# Substitutions in an antibody Fv against a DUF1540 protein

The target is a bacterial DUF1540 domain-containing protein.

Target sequence: MIIATDMPEVSSCAATECAYNTDSSCHARAITVGDGEHPDCDTFFSNSHHTSRQRNAGVGACKVTGCSHNIDFECSADKIELGYSGDTVNCLTYAH

Starting Fv, numbered sequentially along each chain: VH: EVQLVESGGGLVQPGGSLRLSCAASGFTLFDSWIHWVRQAPGKGLEWVGLIYLMQELIIYDPKFQDRATISADNSKNTAYLQMNSLRAEDTAVYYCARGTSTRMTYWGQGTLVTVSS VL: DIQMTQSPSSLSASVGDRVTITCRASRDIKNYLNWYQQKPGKAPKVLIYYASNLQEGVPSRFSGSGSGTDYTLTISSLQPEDFATYYCLQYDDGLQTFGQGTKVEIK

Structure prediction before any mutation:
């Protein structure tokens, strides 16, 4: 039996121009979701050089208080997906 | 509420050094993008660099990379800009700004650095 | 190194006029471009991010457009409070570069 982790995993990210993305996987240390009302990835960083690190990123914080998964600035989902919603890279797991 | 307060400006002689402070309140500096931007009197805005502590990321405009050091003290919720080998053209108001991955949303009032002999 | 060129450097316009400010990048910046407004004696504030997204709280008379190397800020009906200097900022590929600014004077 696996004990639930403290931090949801980022299972995929469609933003292949992000420096932390390799093969649709996020390798940042952790991400922040949102800057208030919008569920964008606040860790997104466009760069031609991509990380060689192998870790899978966790969700370190969620600032989107309108999301039903948000409990006291932490995400309660098991995992999240990142991808485009319009022009920005967003948490696609966002729910209201 | 979100506030940033720059300090540490003043009069410096050419060749001198200064360390500017950016005290943040109303948000956690650790998971925020912090930028330094300057503006010479009567001139446009010039980006100096950024720090994003969560990823241990520090980026400088190449123009400043040999003379500037950006750092932060997370326990004081404060970012710093150290400028060395100052010249007359470094006279400017220096701003810090809190950003997101896409834009700078909150700015301090700025601190004036004057480099004059 | 990306160069950002704004035009015009300054303009004078009347209340109610449509004002257009342009910004040209020396290479494709993939819509990673913001517009900032700075009023005299104040810190800048963001108007538009990612070429065309209106920042929360900014009046809808401001809009952004463009792609590739050419970007435009439009003020559809100039108001007295729009007297300011406007800057574009590119943020592609890690570095950030401001345009030289456009001063808008209201007569």
């Amino acid at each position: 039996m696996i004990i639930a982790t403290d931090m949801p995993e980022v299972s995929s990210c469609a933003a292949t121009e992000c420096a932390y993305n390799t093969d649709s996987s996020c390798h940042a240390r952790a991400i922040t979701v949102g800057d208030g009302e919008h569920p964008d990835c606040d860790t997104f960083f466009s760069n031609s050089h991509h990380t060689s690190r192998q870790r899978n990123a966790g969700v370190g914080a969620c600032k989107v208080t309108g999301c039903s998964h948000n409990i006291d600035f932490e995400c309660s989902a098991d995992k999240i997906e990142l991808g485009y919603s319009g022009d920005t890279v967003n948490c696609l797991t966002y729910a209201h | 509420e979100v506030q940033l307060v720059e300090s540490g400006g003043g009069l410096v002689q050419p060749g001198g050094s200064l360390r500017l402070s950016c005290a943040a309140s109303g948000f956690t500096l650790f998971d925020s993008w912090i930028h330094w931007v300057r503006q010479a009197p009567g001139k446009g805005l010039e980006w100096v660099g950024l720090i994003y502590l969560m990823q241990e990321l520090i980026i400088y405009d190449p123009k400043f990379q040999d003379r500037a050091t950006i750092s932060a003290d997370n326990s004081k919720n404060t970012a710093y800009l150290q400028m060395n080998s100052l010249r007359a053209e470094d006279t400017a108001v220096y701003y810090c700004a809190r950003g997101t991955s896409t834009r700078m949303t909150y700015w301090g009032q700025g601190t004036l650095v004057t480099v004059s002999s | 190194d990306i160069q950002m060129t704004q035009s015009p450097s300054s303009l004078s316009a009347s209340v109610g006029d449509r004002v257009t400010i342009t910004c040209r990048a020396s290479r494709d910046i993939k819509n990673y471009l913001n517009w900032y407004q700075q009023k005299p004696g104040k810190a800048p504030k963001v108007l538009i991010y990612y070429a065309s997204n209106l920042q929360e709280g900014v009046p809808s008379r401001f809009s952004g457009s463009g792609s590739g190397t050419d970007y435009t800020l439009t003020i559809s009906s100039l108001q007295p409070e729009d007297f300011a200097t406007y800057y574009c900022l590119q943020y592609d590929d890690g570095l950030q570069t401001f345009g030289q600014g456009t001063k808008v004077e209201i007569k």

All structures and outcomes here are computed predictions, untested by experiment.

## Trial 1: heavy-chain T100H/S101W

Heavy-chain T100 rests against target D35, while S101 hydrogen-bonds to target C41 and D42. Would T100H/S101W help or hurt the modelled interaction?

Result: Hurt, greatly. No reliable pose emerges, perhaps because the rings cannot fit. The starting design remains the reference, the best so far, on which the next trial builds.

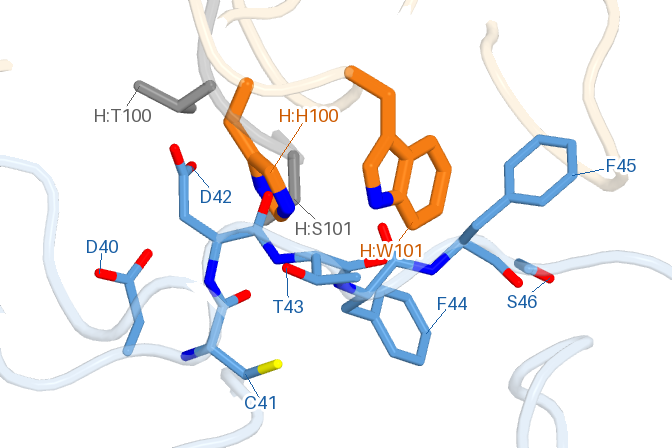
Heavy-chain T100H/S101W overlaid on the earlier pose near target D40 through S46, with old side chains gray, new ones orange and target residues blue. These views use one predicted model apiece and draw its polar contacts as dashes; the text goes by what most predictions agree on, which may be fewer bonds.

## Trial 2: heavy-chain D31L, light-chain D92Y

Heavy-chain D31 forms a salt bridge with target K63, and light-chain D92 hydrogen-bonds to target S46. Can D31L/D92Y be regarded as beneficial?

Result: Yes, it is predicted to be, and it becomes the reference. L31 packs against target A61, while Y92 only grazes target S46. Nonpolar packing may outweigh the lost polar contacts, but neither substitution is tested alone.

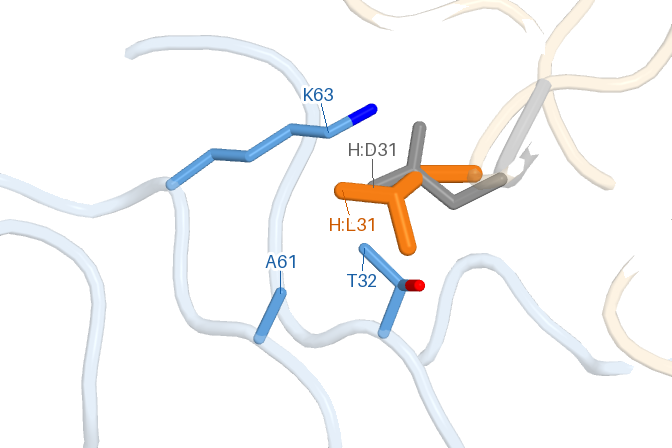
Heavy-chain D31L with target T32, A61 and K63.

## Trial 3: heavy-chain M54Y/Q55N

Heavy-chain M54 touches target A30. Its neighbour Q55 contacts target Y20, A28 and T43 and hydrogen-bonds to the R29 and A30 backbone. What affinity change is expected for M54Y/Q55N?

Result: A predicted decrease. Y54 reaches target A30, I31 and T32, but N55 loses the hydrogen bonds, probably because it is too short.

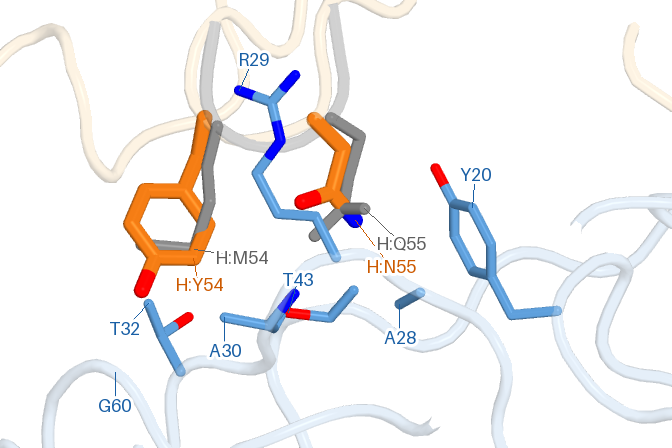
Heavy-chain M54Y/Q55N with target Y20, R29, A30 and T32.

## Trial 4: heavy-chain M54F/Q55Y

The same heavy-chain pair, lying against target A28 through A30, now becomes aromatic. Does M54F/Q55Y impair binding?

Result: Yes, predicted binding is severely impaired. The Fv cannot be placed with confidence; two rings may crowd the target backbone.

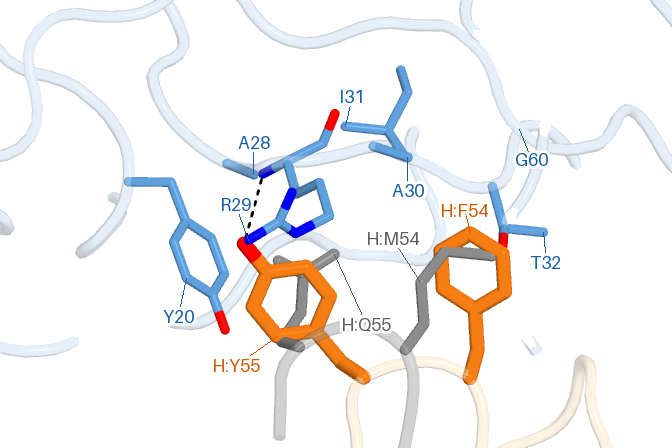
Heavy-chain M54F/Q55Y with target Y20 and A28 through T32.

## Trial 5: heavy-chain I59P, light-chain Y50W

Heavy-chain I59 contacts target F45, and light-chain Y50 lies against target D87. Would you expect I59P/Y50W to loosen the Fv's hold?

Result: Yes, the modelled hold loosens. P59 scarcely reaches F45, and although W50 still meets D87, light-chain N53 loses its hydrogen bond there. Either loss could be responsible.

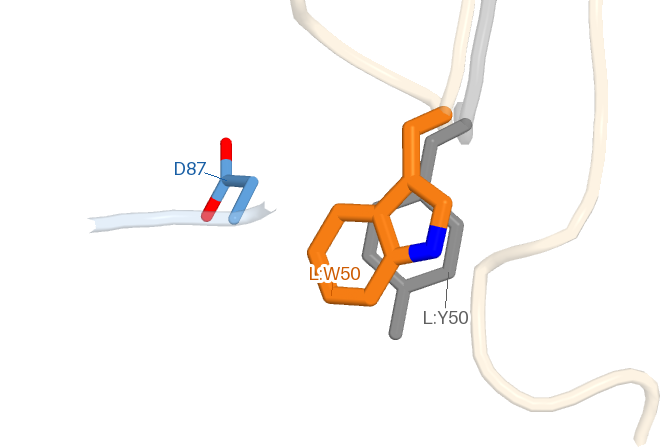
Light-chain Y50W with target D87.

## Trial 6: heavy-chain M54Y/Q55W

Heavy-chain M54 sits on target A30, and Q55 bonds to the backbone there. True or false: relative to the reference, M54Y/Q55W would favor binding?

Result: False; it is predicted to disfavor binding strongly, and gives no dependable pose. Only position 55 differs from trial 3, suggesting that bulk there costs more than shortness.

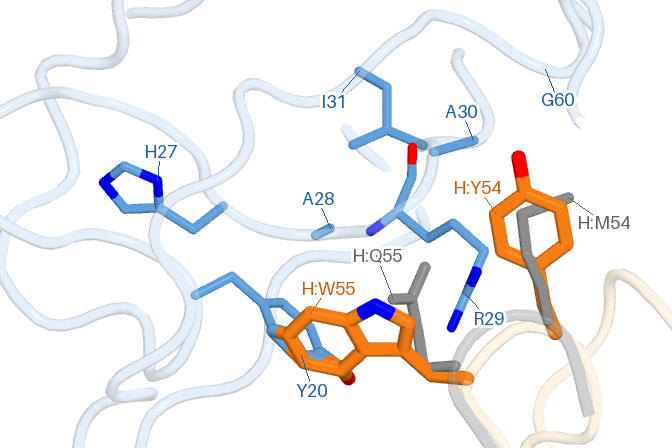
Heavy-chain M54Y/Q55W with target Y20 and H27 through I31.

## Trial 7: heavy-chain Y52N, light-chain E56D

Heavy-chain Y52 packs against and hydrogen-bonds to target T43; light-chain E56 has no stable target partner. Would Y52N/E56D help or hurt?

Result: Hurt, in the prediction. D56 gains a hydrogen bond to target H38, but N52 and heavy-chain Q55 both lose their packing against T43. Asparagine probably lacks tyrosine's reach.

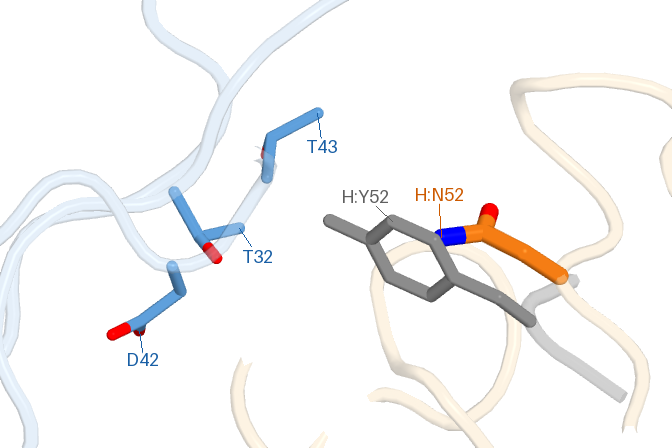
Heavy-chain Y52N with target T32, D42 and T43.

## Trial 8: heavy-chain Y52Q, light-chain Y50R

Heavy-chain Y52 engages target T43, and light-chain Y50 meets target D87. Can Y52Q/Y50R be regarded as beneficial?

Result: No, it is predicted to be detrimental. R50 keeps the packing and bonds to D87's backbone, but Q52 leaves T43, as does heavy-chain Q55. Even a longer amide seems unable to replace the ring.

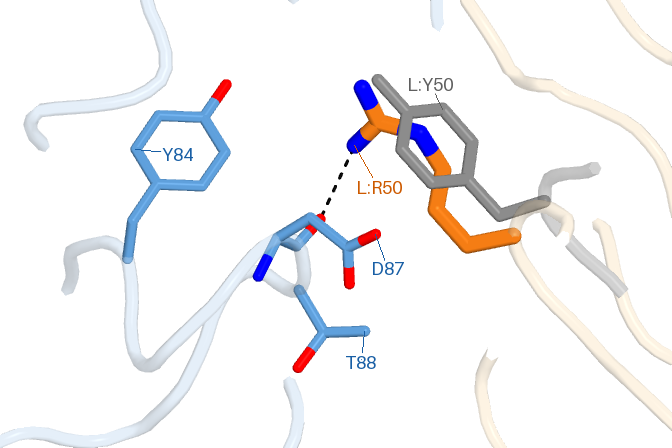
Light-chain Y50R with target Y84, D87 and T88.

## Trial 9: heavy-chain L31D, light-chain Y32F

Heavy-chain L31 touches target A61. Light-chain Y32 hydrogen-bonds to target E17 and rests on F44 and S46. What affinity change is expected for L31D/Y32F?

Result: A computed decrease. F32 keeps the packing but lacks the hydroxyl for E17, and D31 does not regain its salt bridge to target K63. Both substitutions may contribute.

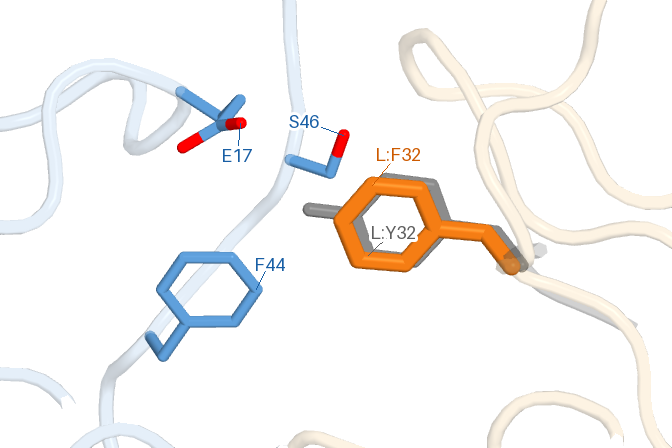
Light-chain Y32F with target E17, F44 and S46.

## Trial 10: light-chain Y50H/D93Y

Light-chain Y50 lies against target D87, while D93 hydrogen-bonds to the backbone and side chain of target S48. Does Y50H/D93Y impair binding?

Result: Yes, modelled binding is impaired. H50 adds a hydrogen bond to D87, and Y93 contacts target N47 and S48, bonding to N47 through its own backbone. These gains may not repay the lost S48 bonds.

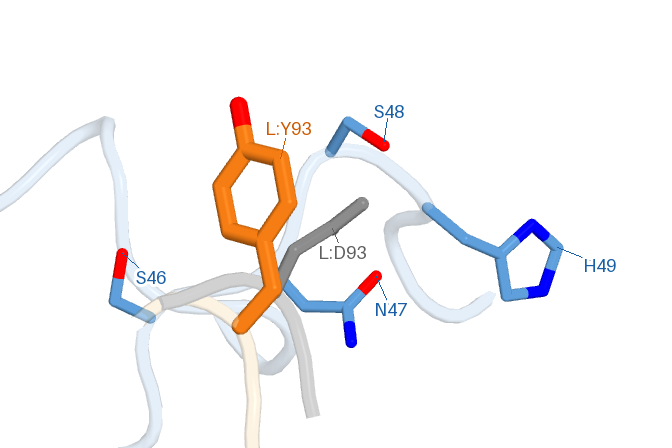
Light-chain D93Y with target S46 through H49.

## Trial 11: heavy-chain L57Y/I59V

Heavy-chain L57 and I59 both press against target F45. Would you expect L57Y/I59V to loosen the hold?

Result: Yes, the predicted hold loosens. Y57 stays on F45, but V59 falls short, and heavy-chain Q55 slips off target T43. Thinner hydrophobic cover for F45 is a likely cause.

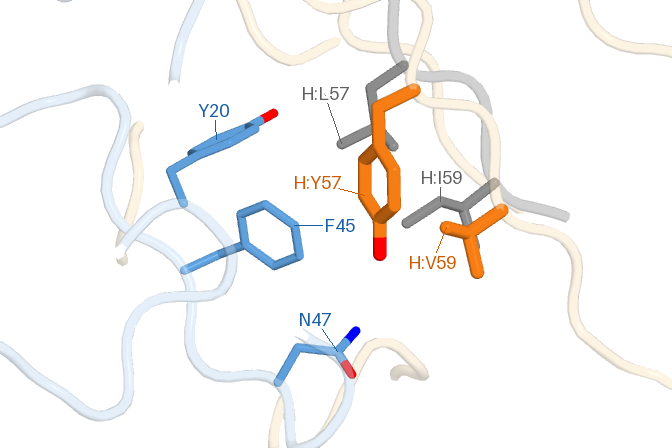
Heavy-chain L57Y/I59V with target Y20, F45 and N47.

## Trial 12: light-chain D93Q/G94A

Light-chain D93 bonds to target S48, and G94 skims target F45 through N47. True or false: D93Q/G94A would favor binding?

Result: False; it is predicted to disfavor binding. Q93 keeps the S48 bonds and adds a backbone bond to target S46, while A94 packs against F45. The contacts do not explain the decline.

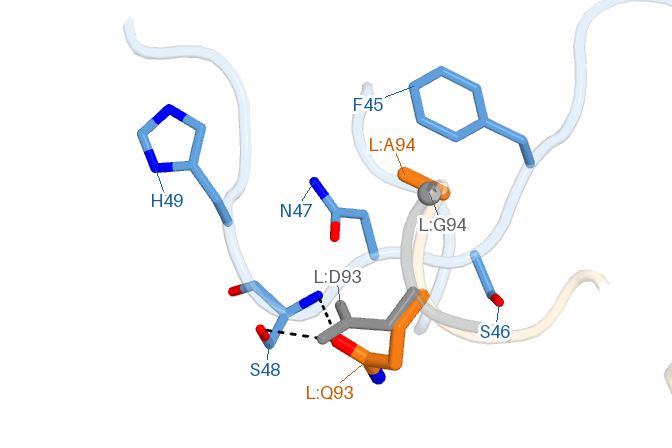
Light-chain D93Q/G94A with target F45 through H49.

## Trial 13: heavy-chain Q55E, light-chain Y32K

Heavy-chain Q55 hydrogen-bonds to the backbone of target R29 and A30, and light-chain Y32 to target E17. Would Q55E/Y32K help or hurt?

Result: Help, in the prediction, and this variant becomes the reference. E55 keeps the R29 bond and forms a salt bridge with target R53, while K32 forms one with E17. Matching charges probably help, though the two effects cannot be separated.

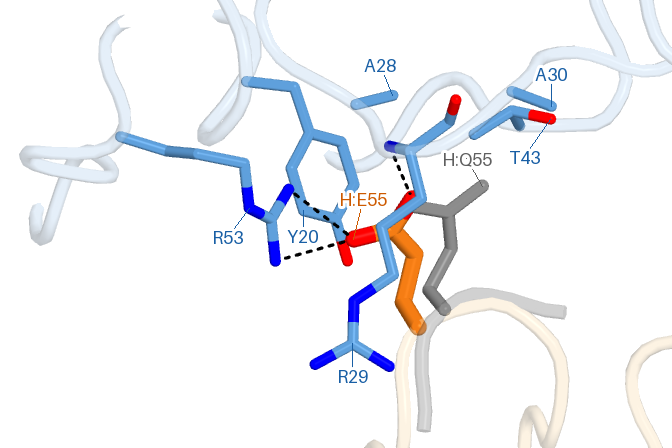
Heavy-chain Q55E with target Y20, A28, R29 and R53.

## Trial 14: heavy-chain L31H/I59W

Heavy-chain L31 now only brushes target T32 and A61, while I59 rests on target F45. Can L31H/I59W be regarded as beneficial?

Result: No, it is predicted to be highly detrimental. W59 spreads over target F45, N47 and H49, but H31 finds no stable partner, and heavy-chain R98 loses a salt bridge to target D35. The large ring may shift the Fv.

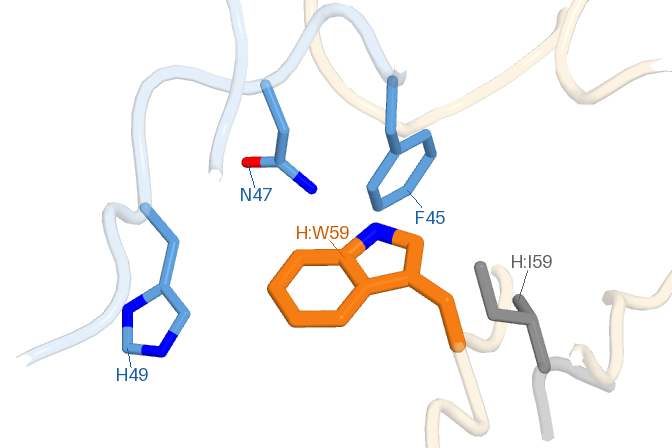
Heavy-chain I59W with target F45, N47 and H49.

## Trial 15: heavy-chain W33V/L57M

Heavy-chain W33 hydrogen-bonds to the backbone of target D42 and, like heavy-chain L57, contacts target F45. What affinity change is expected for W33V/L57M?

Result: A large predicted decrease, with no trustworthy pose. Valine offers neither tryptophan's broad face nor its ring NH, a plausible cause, although M57 may contribute.

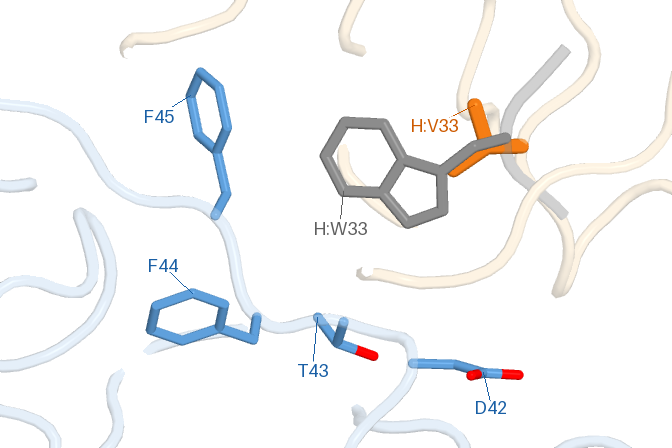
Heavy-chain W33V with target D42 through F45.

## Trial 16: heavy-chain L31V/W33H

Heavy-chain L31 grazes target T32 and A61, while W33 spans target D42 and F45. Does L31V/W33H impair binding?

Result: Yes, computed binding is badly impaired. V31 and H33 make only glancing contact, and heavy-chain S101 and T102 let go of target F44 as their loop changes partners. Histidine may be too small to stand in for tryptophan.

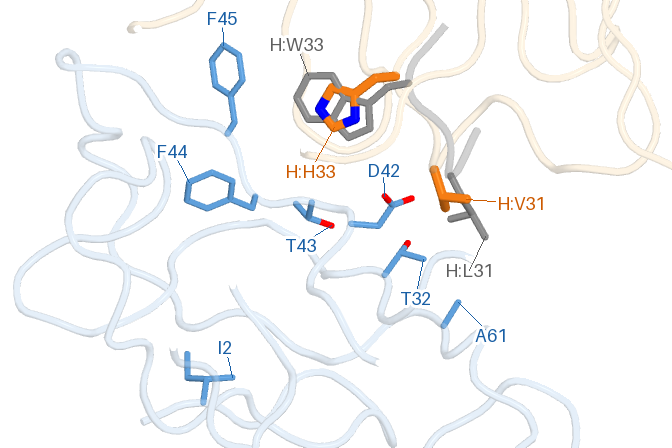
Heavy-chain L31V/W33H with target T32, D42 through F45, and A61.

## Trial 17: heavy-chain S32Y/Y52N

Heavy-chain S32 hardly reaches target K63, and Y52 bonds to target T43. Would you expect S32Y/Y52N to loosen the hold?

Result: Yes, the modelled hold loosens. Y32 packs against K63, but N52 makes no lasting contact. As in trials 7 and 8, losing Y52 is the likely cost.

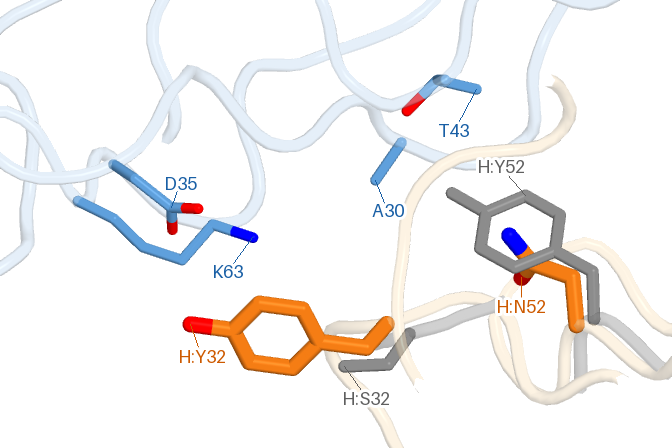
Heavy-chain S32Y/Y52N with target A30, D35, T43 and K63.

## Trial 18: heavy-chain E55D/R103H

Heavy-chain E55 and R103 form salt bridges with target R53 and D40, respectively. True or false: E55D/R103H would favor binding?

Result: False; it is predicted to disfavor binding strongly. D55 bonds to the target's R29 and A30 backbone, but both bridges vanish. Aspartate is probably too short, and histidine both short and mostly uncharged.

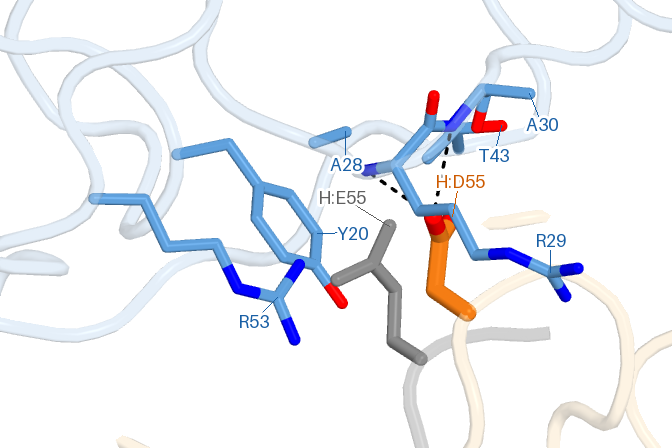
Heavy-chain E55D with target R29, A30 and R53.

## Heavy-chain D31L/Q55E with light-chain Y32K/D92Y

The best design carries the substitutions of trials 2 and 13. Its predicted binding is far better than the starting design's, with moderate confidence in the modelled interface.

Final sequence: VH: EVQLVESGGGLVQPGGSLRLSCAASGFTLFLSWIHWVRQAPGKGLEWVGLIYLMEELIIYDPKFQDRATISADNSKNTAYLQMNSLRAEDTAVYYCARGTSTRMTYWGQGTLVTVSS VL: DIQMTQSPSSLSASVGDRVTITCRASRDIKNKLNWYQQKPGKAPKVLIYYASNLQEGVPSRFSGSGSGTDYTLTISSLQPEDFATYYCLQYYDGLQTFGQGTKVEIK

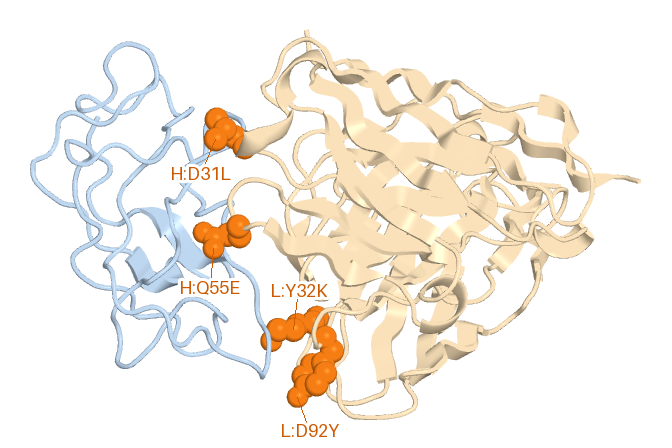
The whole complex, target pale blue and Fv pale orange, with side chains that differ from the start as orange spheres.

## What this target wants

The predictions favor aromatic and aliphatic cover for target D42 through F45: heavy-chain W33 and Y52, which also hydrogen-bond, alongside L57 and I59. Around this core they favor long side chains of complementary charge, with heavy-chain E55 facing target R53, heavy-chain R103 facing target D40, and light-chain K32 facing target E17. They also favor keeping heavy-chain L31 and light-chain Y50, D93 and G94.

Because substitutions come in pairs, these preferences are inferences. The predictions argue against rings at heavy-chain 54/55 and 100/101, smaller residues at heavy-chain 33, 52 or 55, and either shrinking or greatly enlarging heavy-chain I59.